# Designing a minibinder against an ABM domain-containing protein

The surface to be covered on this Ktedonobacterales protein combines strand edges, adjoining helices and a proline-rich loop. It offers aromatic and aliphatic side chains for packing, backbone groups for hydrogen bonding, and charged residues of both signs. The binder is a helical protein of 88 residues.

Target sequence: MNITKVQYTVRAEYAAQNKANIDRVVSELRALQRTDLQYSVFVQDDGKTFIHLPRFASKEAEEVFSSLESFKTFVSELQASQPEVPPQAVHLSIVASTNDMLS

Starting binder: QSDLERAFELADQLQEMLRNDDDDEEKARRIIEQMKELLERLKRRRAAAGGSDAEFEEENDKIDFLSFFLKFMKPFLLNRIRRKKRNQ

Predicted structure:
């Protein structure tokens, strides 16, 4: 089971645009109605530090996610915005889950 | 050192470059190409393996993470802040 944690901090003036771009990715994912892909995004109390938790149950799910035009746009615009703290990615293994958040 | 361990070390180097604002694009490209070669070898081993699914499941998860890592991180490592530095 592959869970990736991606964390970065955007410039304050980019935070609203970043949320809008993330909403587009989520909307596109919901339209696919897949059960092998879960994606949650959180922002810290500073309003600008974002944590992404994509879960891919298969290689195919990861390829679908990374091929989305909304995802590509999100990445490109995030890069151009010059985040205050660049993204860092960590591989995570599930210890336990109740099926309500991460299954 | 296994190919998987080496690939993770290279991923760590790329992330350190980002943290330190090291914009040496040629260095980043060399590290990315080395990771791609390691990932291709690992994927070939996975395709050829007849071993236990449980034994290879953790390794396959890590291979999939590294594949995603490269797709996500590549734009941040290449063509970084060059527009700002070229404002001169």
């Amino acid at each position: 089971m592959n869970i990736t944690k991606v964390q970065y901090t955007v410039r304050a003036e980019y935070a609203a645009q970043n949320k809008a771009n993330i909403d587009r990715v989520v909307s596109e994912l919901r339209a696919l109605q897949r059960t092998d892909l879960q994606y949650s995004v959180f922002v810290q109390d500073d309003g600008k530090t974002f944590i992404h938790l994509p879960r891919f149950a298969s290689k195919e799910a990861e390829e679908v996610f990374s091929s989305l035009e909304s995802f590509k746009t999100f990445v490109s615009e995030l890069q151009a915005s010059q985040p205050e703290v660049p993204p860092q990615a960590v591989h995570l293994s599930i210890v336990a889950s109740t099926n309500d958040m991460l299954s | 050192q296994s190919d998987l361990e080496r690939a993770f070390e290279l991923a760590d180097q790329l992330q350190e470059m980002l943290r330190n604002d090291d914009d040496d694009e040629e260095k980043a490209r060399r590290i990315i190409e080395q990771m791609k070669e390691l990932l291709e070898r690992l994927k070939r081993r996975r395709a050829a393996a007849g071993g236990s699914d449980a034994e290879f499941e953790e390794e396959n998860d890590k291979i999939d993470f590294l594949s995603f890592f490269l797709k996500f991180m590549k734009p941040f490592l290449l063509n970084r802040i060059r527009r700002k530095k070229r404002n001169q």

All structures and binding effects described here come from computation, not from experiment.

At the start, binder helix 3 lies across the surface, presenting F65, F68, F72 and F76, while helix 1 meets the target around P86 to A89. Each candidate adds several binder substitutions to the current lead, initially the starting design, and is compared with that lead. Because substitutions arrive together, explanations are inferences.

## R19Y + D64N + P75E + K84E

This candidate ranks worse than the starting design. Binder R19 hydrogen-bonds to target Q88, whereas tyrosine only rests against Q88 and P86. Nearby, binder Q15 loses its hydrogen bonds to target Q88 and A89, and E75 hardly reaches target V75, which proline covered. New contacts along helix 3 apparently fail to compensate.

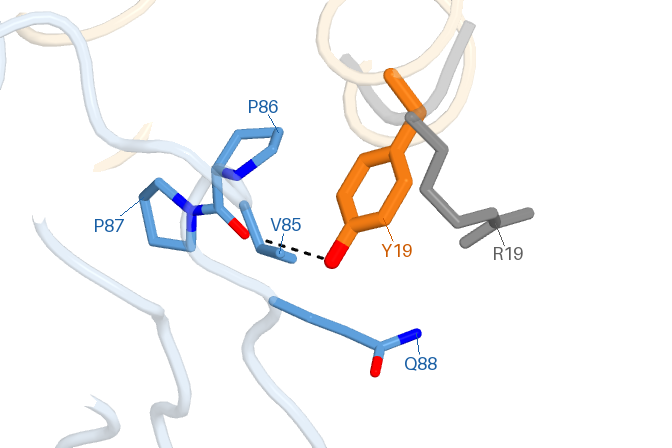
R19Y near target P86 and Q88, with the old side chain gray, the new one orange and target residues blue. Here and below, any dashes link polar atoms that lie close in one sampled model; the description keeps to bonds found in a majority of the models.

## L18Q + F68L + F72A

The predicted loss here is large. Binder F68 spans target T4, F56, E62, F65 and F71, but leucine reaches only F56 and E62. Alanine at 72 gives up target V6 and P87 and just grazes V75. Q18 still meets target P86, so the likelier cause is the removal of rings covering a hydrophobic patch.

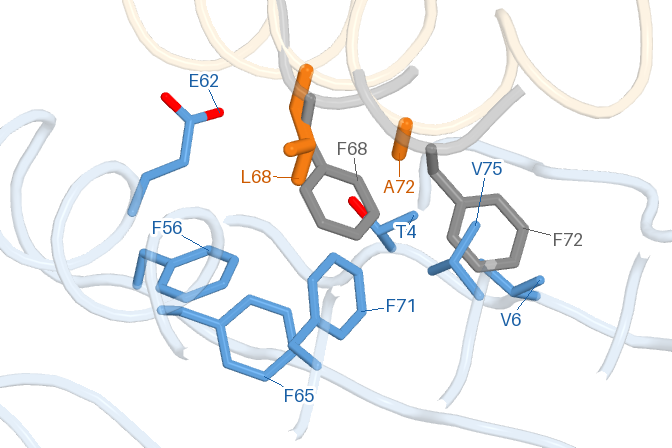
F68L and F72A with target T4, V6, F56, F65, F71 and V75.

## R19I + K71N + I81Q

Predicted binding is essentially unchanged, and the lead stays. Isoleucine keeps contact with target Q88 without arginine's hydrogen bond. N71 replaces the salt bridge to target E62 with a hydrogen bond and still bonds to S66, suggesting that a neutral polar group can serve here. Position 81 makes no lasting contact in either form.

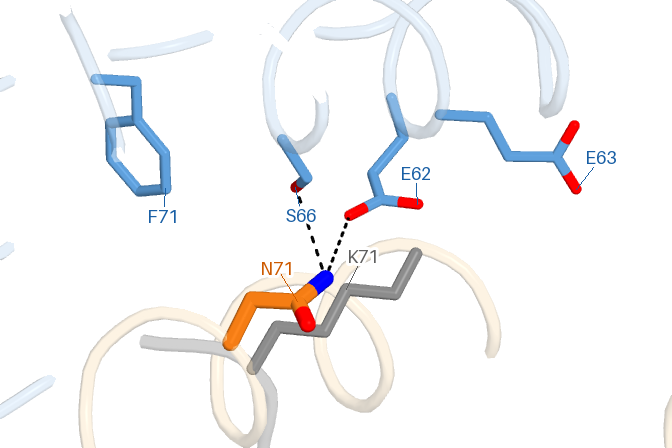
K71N beside target E62 and S66.

## Q15F + D64E + F76Q + R83W

These substitutions are predicted to diminish binding sharply, and the complex cannot be modelled reliably. The old contacts offer clues: phenylalanine cannot reproduce the side-chain hydrogen bond from binder Q15 to the backbone of target A89, and Q76 puts a polar group where a ring met target V75, L78 and P87.

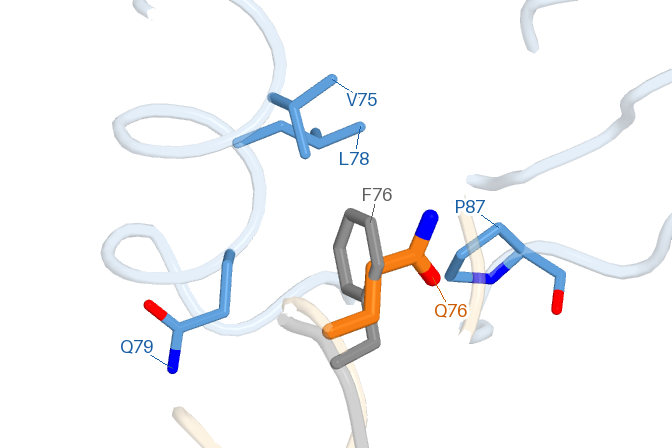
F76Q laid onto the earlier design's pose, with target V75, L78, Q79 and P87.

## Q15L + R46F + K71H + F76V

The candidate ranks far worse, with no trustworthy placement on the target. Again position 15 loses its amide and position 76 its ring, and valine is probably too short to span target V75 to P87. Histidine may also weaken the pairing of binder 71 with target E62. These effects cannot be separated.

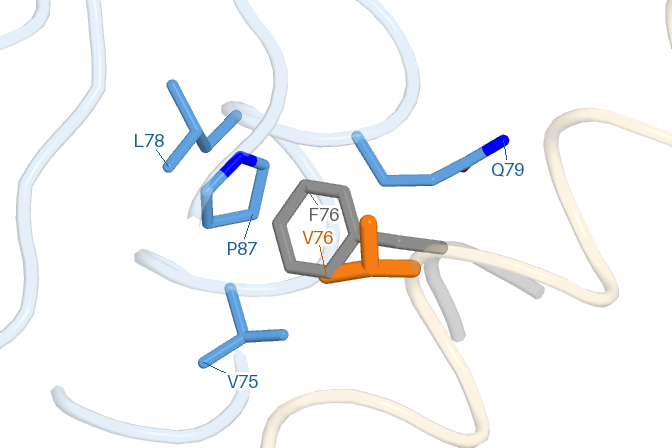
F76V superimposed on the earlier design's pose, facing target V75, L78, Q79 and P87.

## L18A + F65W + F76S

This combination is predicted to bind more weakly. A18 still touches target P86, and W65 keeps the contacts of phenylalanine while adding a hydrogen bond to target T4. Serine at 76, however, abandons target V75 and L78, and binder F68 pulls away from target F65 and F71. Lost hydrophobic cover plausibly outweighs the new bond.

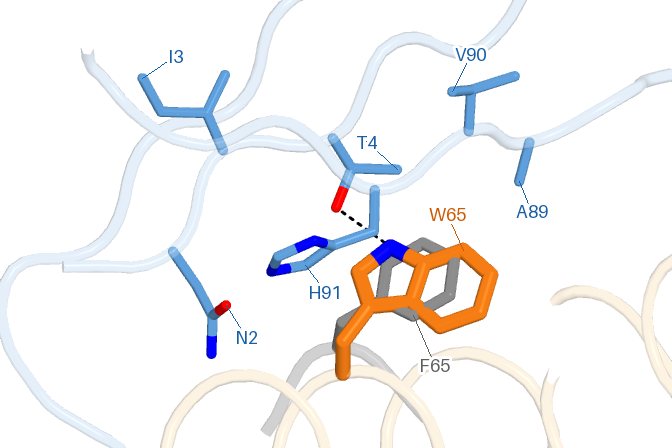
F65W among target T4, A89, V90 and H91.

## Q15N + F69L + F76Y

A predicted gain makes this the current lead. Asparagine is shorter than glutamine but preserves the hydrogen bonds to target Q88 and A89, and L69 still covers target A89. Y76 retains the ring contacts with target V75, L78, Q79 and P87 and extends to P83. Binder R46 and D64 also settle against target K59. Each substitution conserves its position's role, and none can be credited alone.

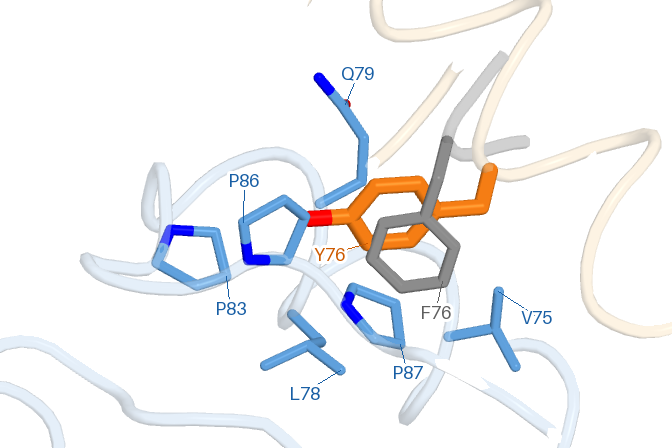
F76Y with target V75, L78, Q79, P83 and P87.

## L18F + K71R + R80M

Binding is predicted to be much weaker, and no dependable complex emerges. In the lead, binder L18 only skims target P86 to Q88, so a bulky ring might crowd that stretch. Arginine keeps the positive charge facing target E62, while methionine removes a charge beside target Q79. The cause remains uncertain.

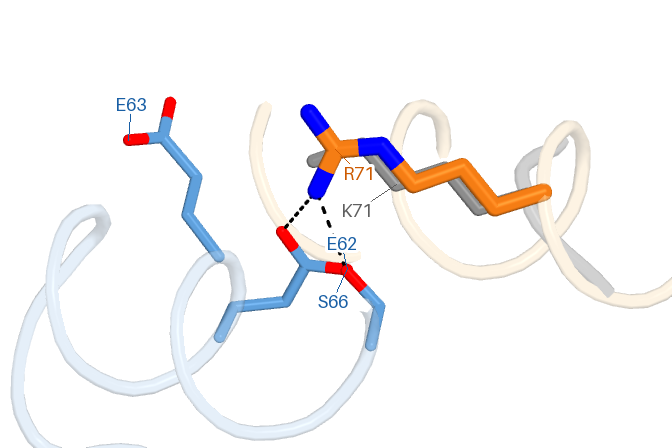
K71R near target E62, E63 and S66.

## D61Y + L69W + R80K

This set brings a large predicted loss, leaving the binder's position unresolved. Binder D61 hydrogen-bonds to target N2, and L69 lies against target A89. Large aromatics at these places could prevent helix 3 from seating, which seems a likelier explanation than the conservative R80K.

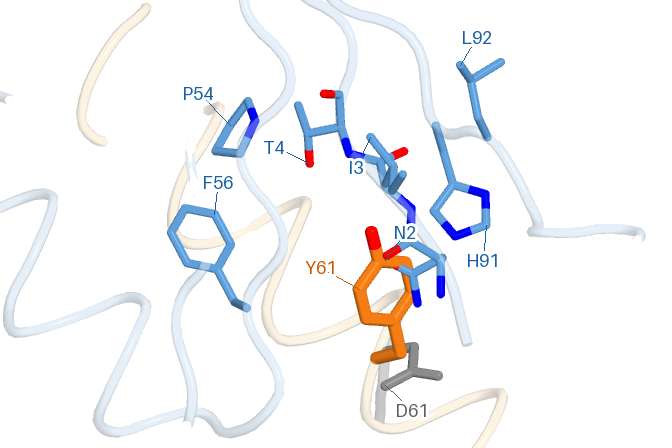
D61Y overlaid on the earlier design's pose, near target N2, T4, F56 and H91.

## N15L + L18F + R80Q

The design ranks far below the lead and lacks a reliable binding geometry. Leucine removes the amide that bonds to the backbone of target A89, while F18 adds bulk beside target P86 to Q88. Both may disturb helix 1, although the change beside target Q79 at binder 80 cannot be excluded.

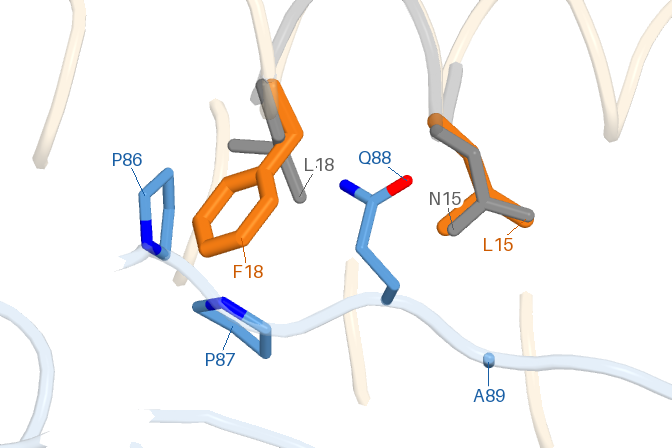
N15L and L18F placed on the earlier design's pose, along target P86 to A89.

## L18V + R45E + N79L

These changes are predicted to boost binding and become the current lead. Compact V18 fits against target P87, which leucine only brushed. L79 adds target S76 to the existing Q79 contact, and binder R83 gains a hydrogen bond to the backbone of S76. E45 has no stable target contact, so a closer fit at the other positions is the more plausible explanation.

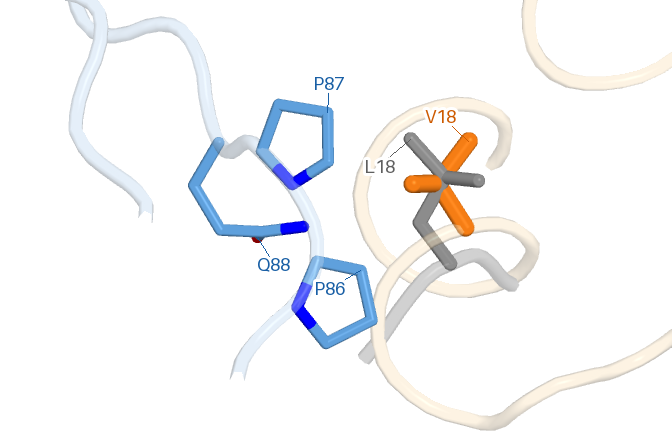
L18V beside target P86, P87 and Q88.

## N15Q + F56E + F65Y

The ranking stays about level, so the lead is kept. Glutamine maintains the hydrogen bonds to target Q88 and A89, suggesting that either amide suits position 15. Y65 keeps the ring's packing and adds a hydrogen bond to the backbone of target A89, without evident net benefit. Binder 56 lies outside the interface.

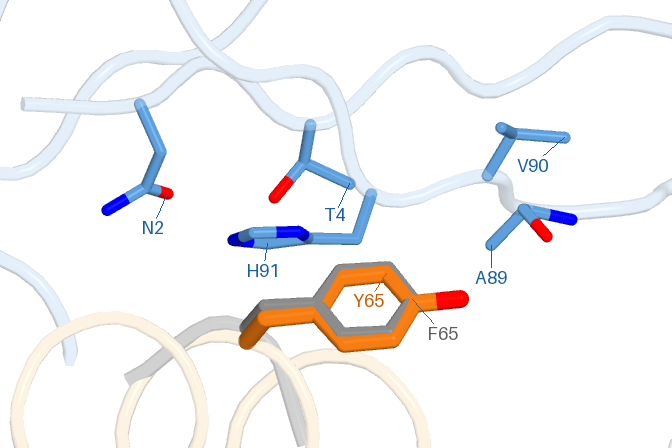
F65Y with target T4, A89, V90 and H91.

## D61V + D64L + F65Y + L79T

This candidate is predicted to bind more weakly. Y65 behaves as it did in the previous, neutral candidate, and L64 gains contact with target N2, F56, S58 and K59. But V61 forfeits the hydrogen bond to the backbone of target N2, and T79 leaves target S76 and scarcely meets Q79. Those losses may outweigh the extra packing.

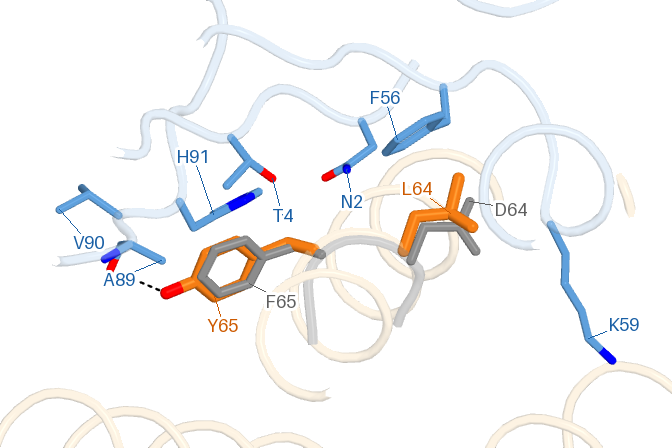
F65Y and D64L near target N2, T4, F56, K59 and A89.

## F65M + K71R + R83I

The result is a predicted loss. Flexible M65 shifts toward target N2, I3, R55 and F56, keeping T4 but leaving A89 to H91, which the ring covered. R71 retains the salt bridge to target E62 but drops the hydrogen bond to S66. Isoleucine cannot replace the hydrogen bonds from binder R83 to target S76 and Q79. Any of these could contribute.

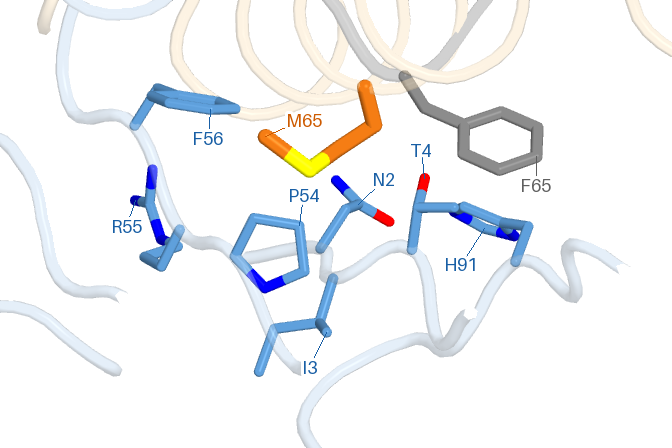
F65M with target N2, I3, T4, R55, F56 and H91.

## D21G + E26A + K43N + F56Q

This design ranks better and takes over as the current lead. The contacts do not explain why: binder 21, 26 and 56 make no persistent target contact, and N43 meets target K59 as lysine did. Removing a positive charge near K59 might ease repulsion, or loop glycine at 21 might help the binder's fold.

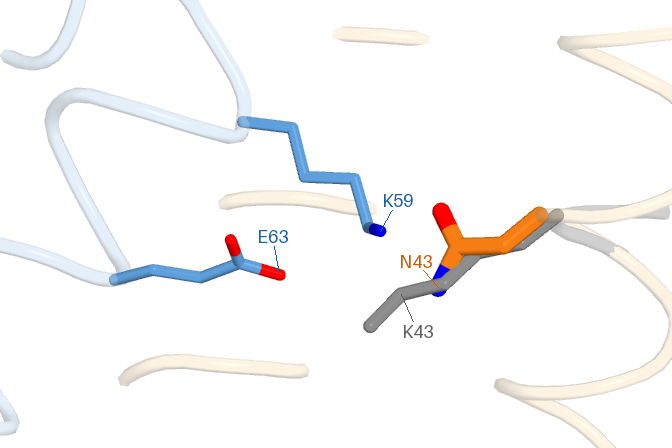
K43N near target K59 and E63.

## D64L + L79P + R80M

These substitutions are predicted to diminish binding. L64 exchanges a hydrogen bond to the backbone of target K59 for contact with F56 and S58. P79 loses target S76, M80 withdraws from target Q79, and binder R83 loses its bond to the S76 backbone. Proline lacks a backbone NH and may distort this end of helix 3.

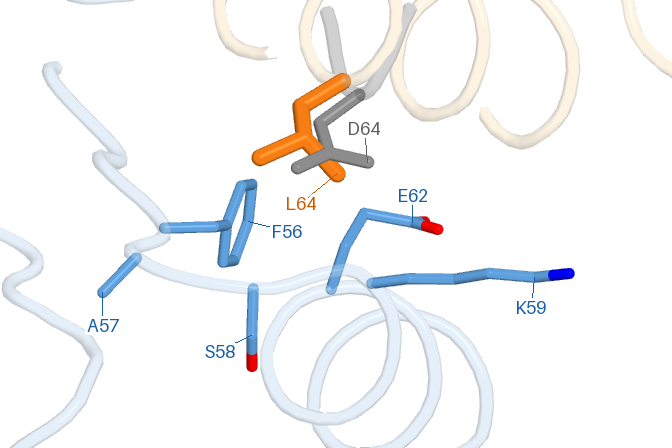
D64L beside target F56, S58 and K59.

## N15Q + D64L + L69V + R83E

There is no clear predicted change, and the lead stands. Q15 preserves its hydrogen bonds, L64 lies against target S58 and K59, and the smaller V69 nearly loses target A89. E83 still hydrogen-bonds to target Q79, though not to S76. D64L thus appears tolerable, pointing to its companion substitutions in the earlier losses.

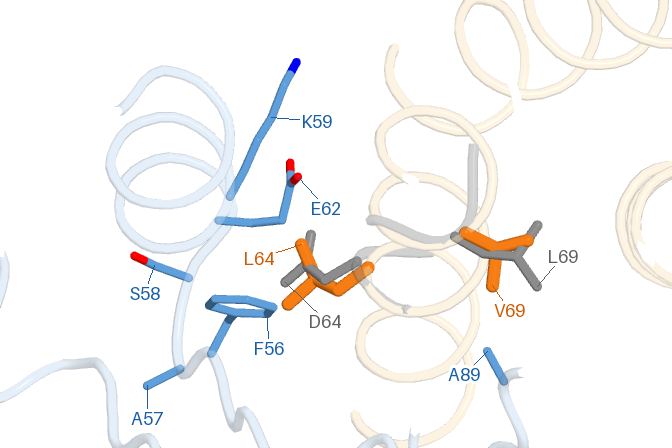
D64L and L69V with target S58, K59 and A89.

## N15L + M73I + R83Y

The candidate is predicted to bind far more weakly. L15 keeps the backbone-mediated bond to target Q88 but loses the side-chain bond to A89. Branched I73 hardly reaches target P87, whereas methionine stretched along P87 to A89, and binder F65 and L69 also leave A89. Y83 loses the bonds to target S76 and Q79. The grip seems to loosen on both strand and helix.

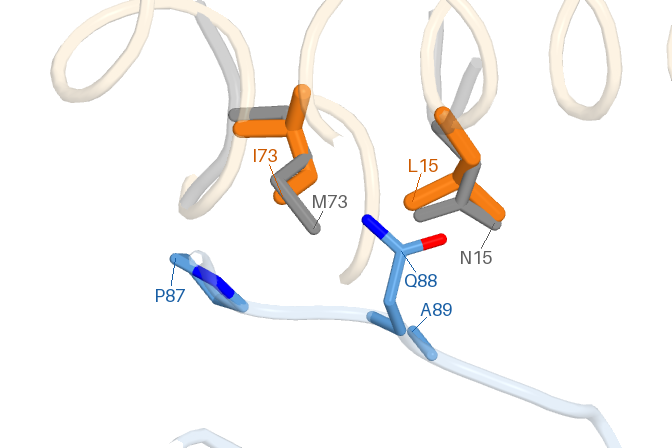
N15L and M73I along target P87, Q88 and A89.

## R19E + R46F + S67E + L79A

This combination ranks far worse. E19 loses the hydrogen bond to target Q88, although isoleucine's earlier loss of it was tolerated. E67 forms a salt bridge with target K59 but sits close to negatively charged E62, to which serine hydrogen-bonded. A79 gives up target S76, binder R83 loses its hydrogen bonds, and F46 finds no partner. Repulsion and a looser helix end probably outweigh the new bonds to K59.

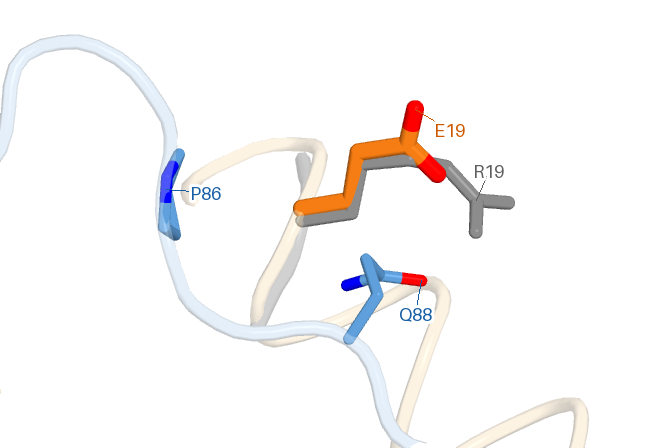
R19E near target P86 and Q88.

## The final design

The best design overall accumulates Q15N + F69L + F76Y, then L18V + R45E + N79L, then D21G + E26A + K43N + F56Q. It ranks far better than the start, and its interface is predicted with confidence.

Final binder: QSDLERAFELADQLNEMVRNGDDDEAKARRIIEQMKELLERLNRERAAAGGSDAEQEEENDKIDFLSFLLKFMKPYLLLRIRRKKRNQ

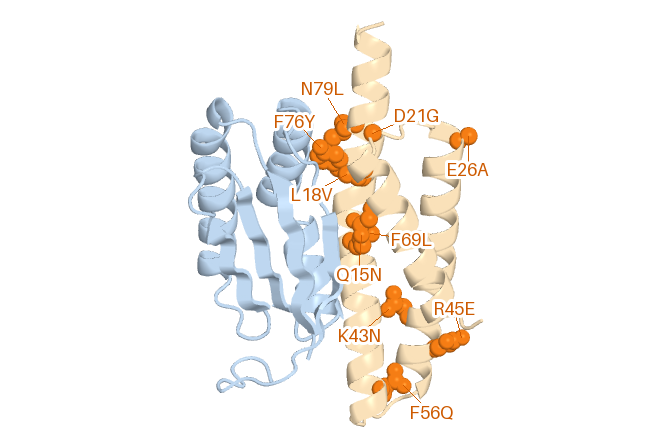
The whole final complex, with the target pale blue, the binder pale orange and side chains that differ from the start as orange spheres.

## What this target wants

The predictions favor an aromatic core on binder helix 3: F65, or tyrosine, over target T4 and A89 to H91; F68 against target F56, F65 and F71; F72 against target V6, V75 and P87; and Y76 beside target V75 and L78. Binder L69 and M73 extend this cover along target P87 to A89.

On helix 1, they favor asparagine or glutamine at 15, bonding to the backbone of target A89, and a compact residue such as valine at 18. Around the edges, the favored binder has D61 bonding to target N2, S67 and a hydrogen-bond donor at 71 facing target E62, leucine at 79 against target S76, and a polar residue at 83 reaching target Q79.

Candidates fare worse in the predictions when they shrink the core rings, make 15 hydrophobic, add bulky aromatics at 18, 61 or 69, put proline at 79, or place negative charge at 67 beside target E62. Each warning rests on combined substitutions, so the recurring patterns at binder 15 and 76 are the best supported.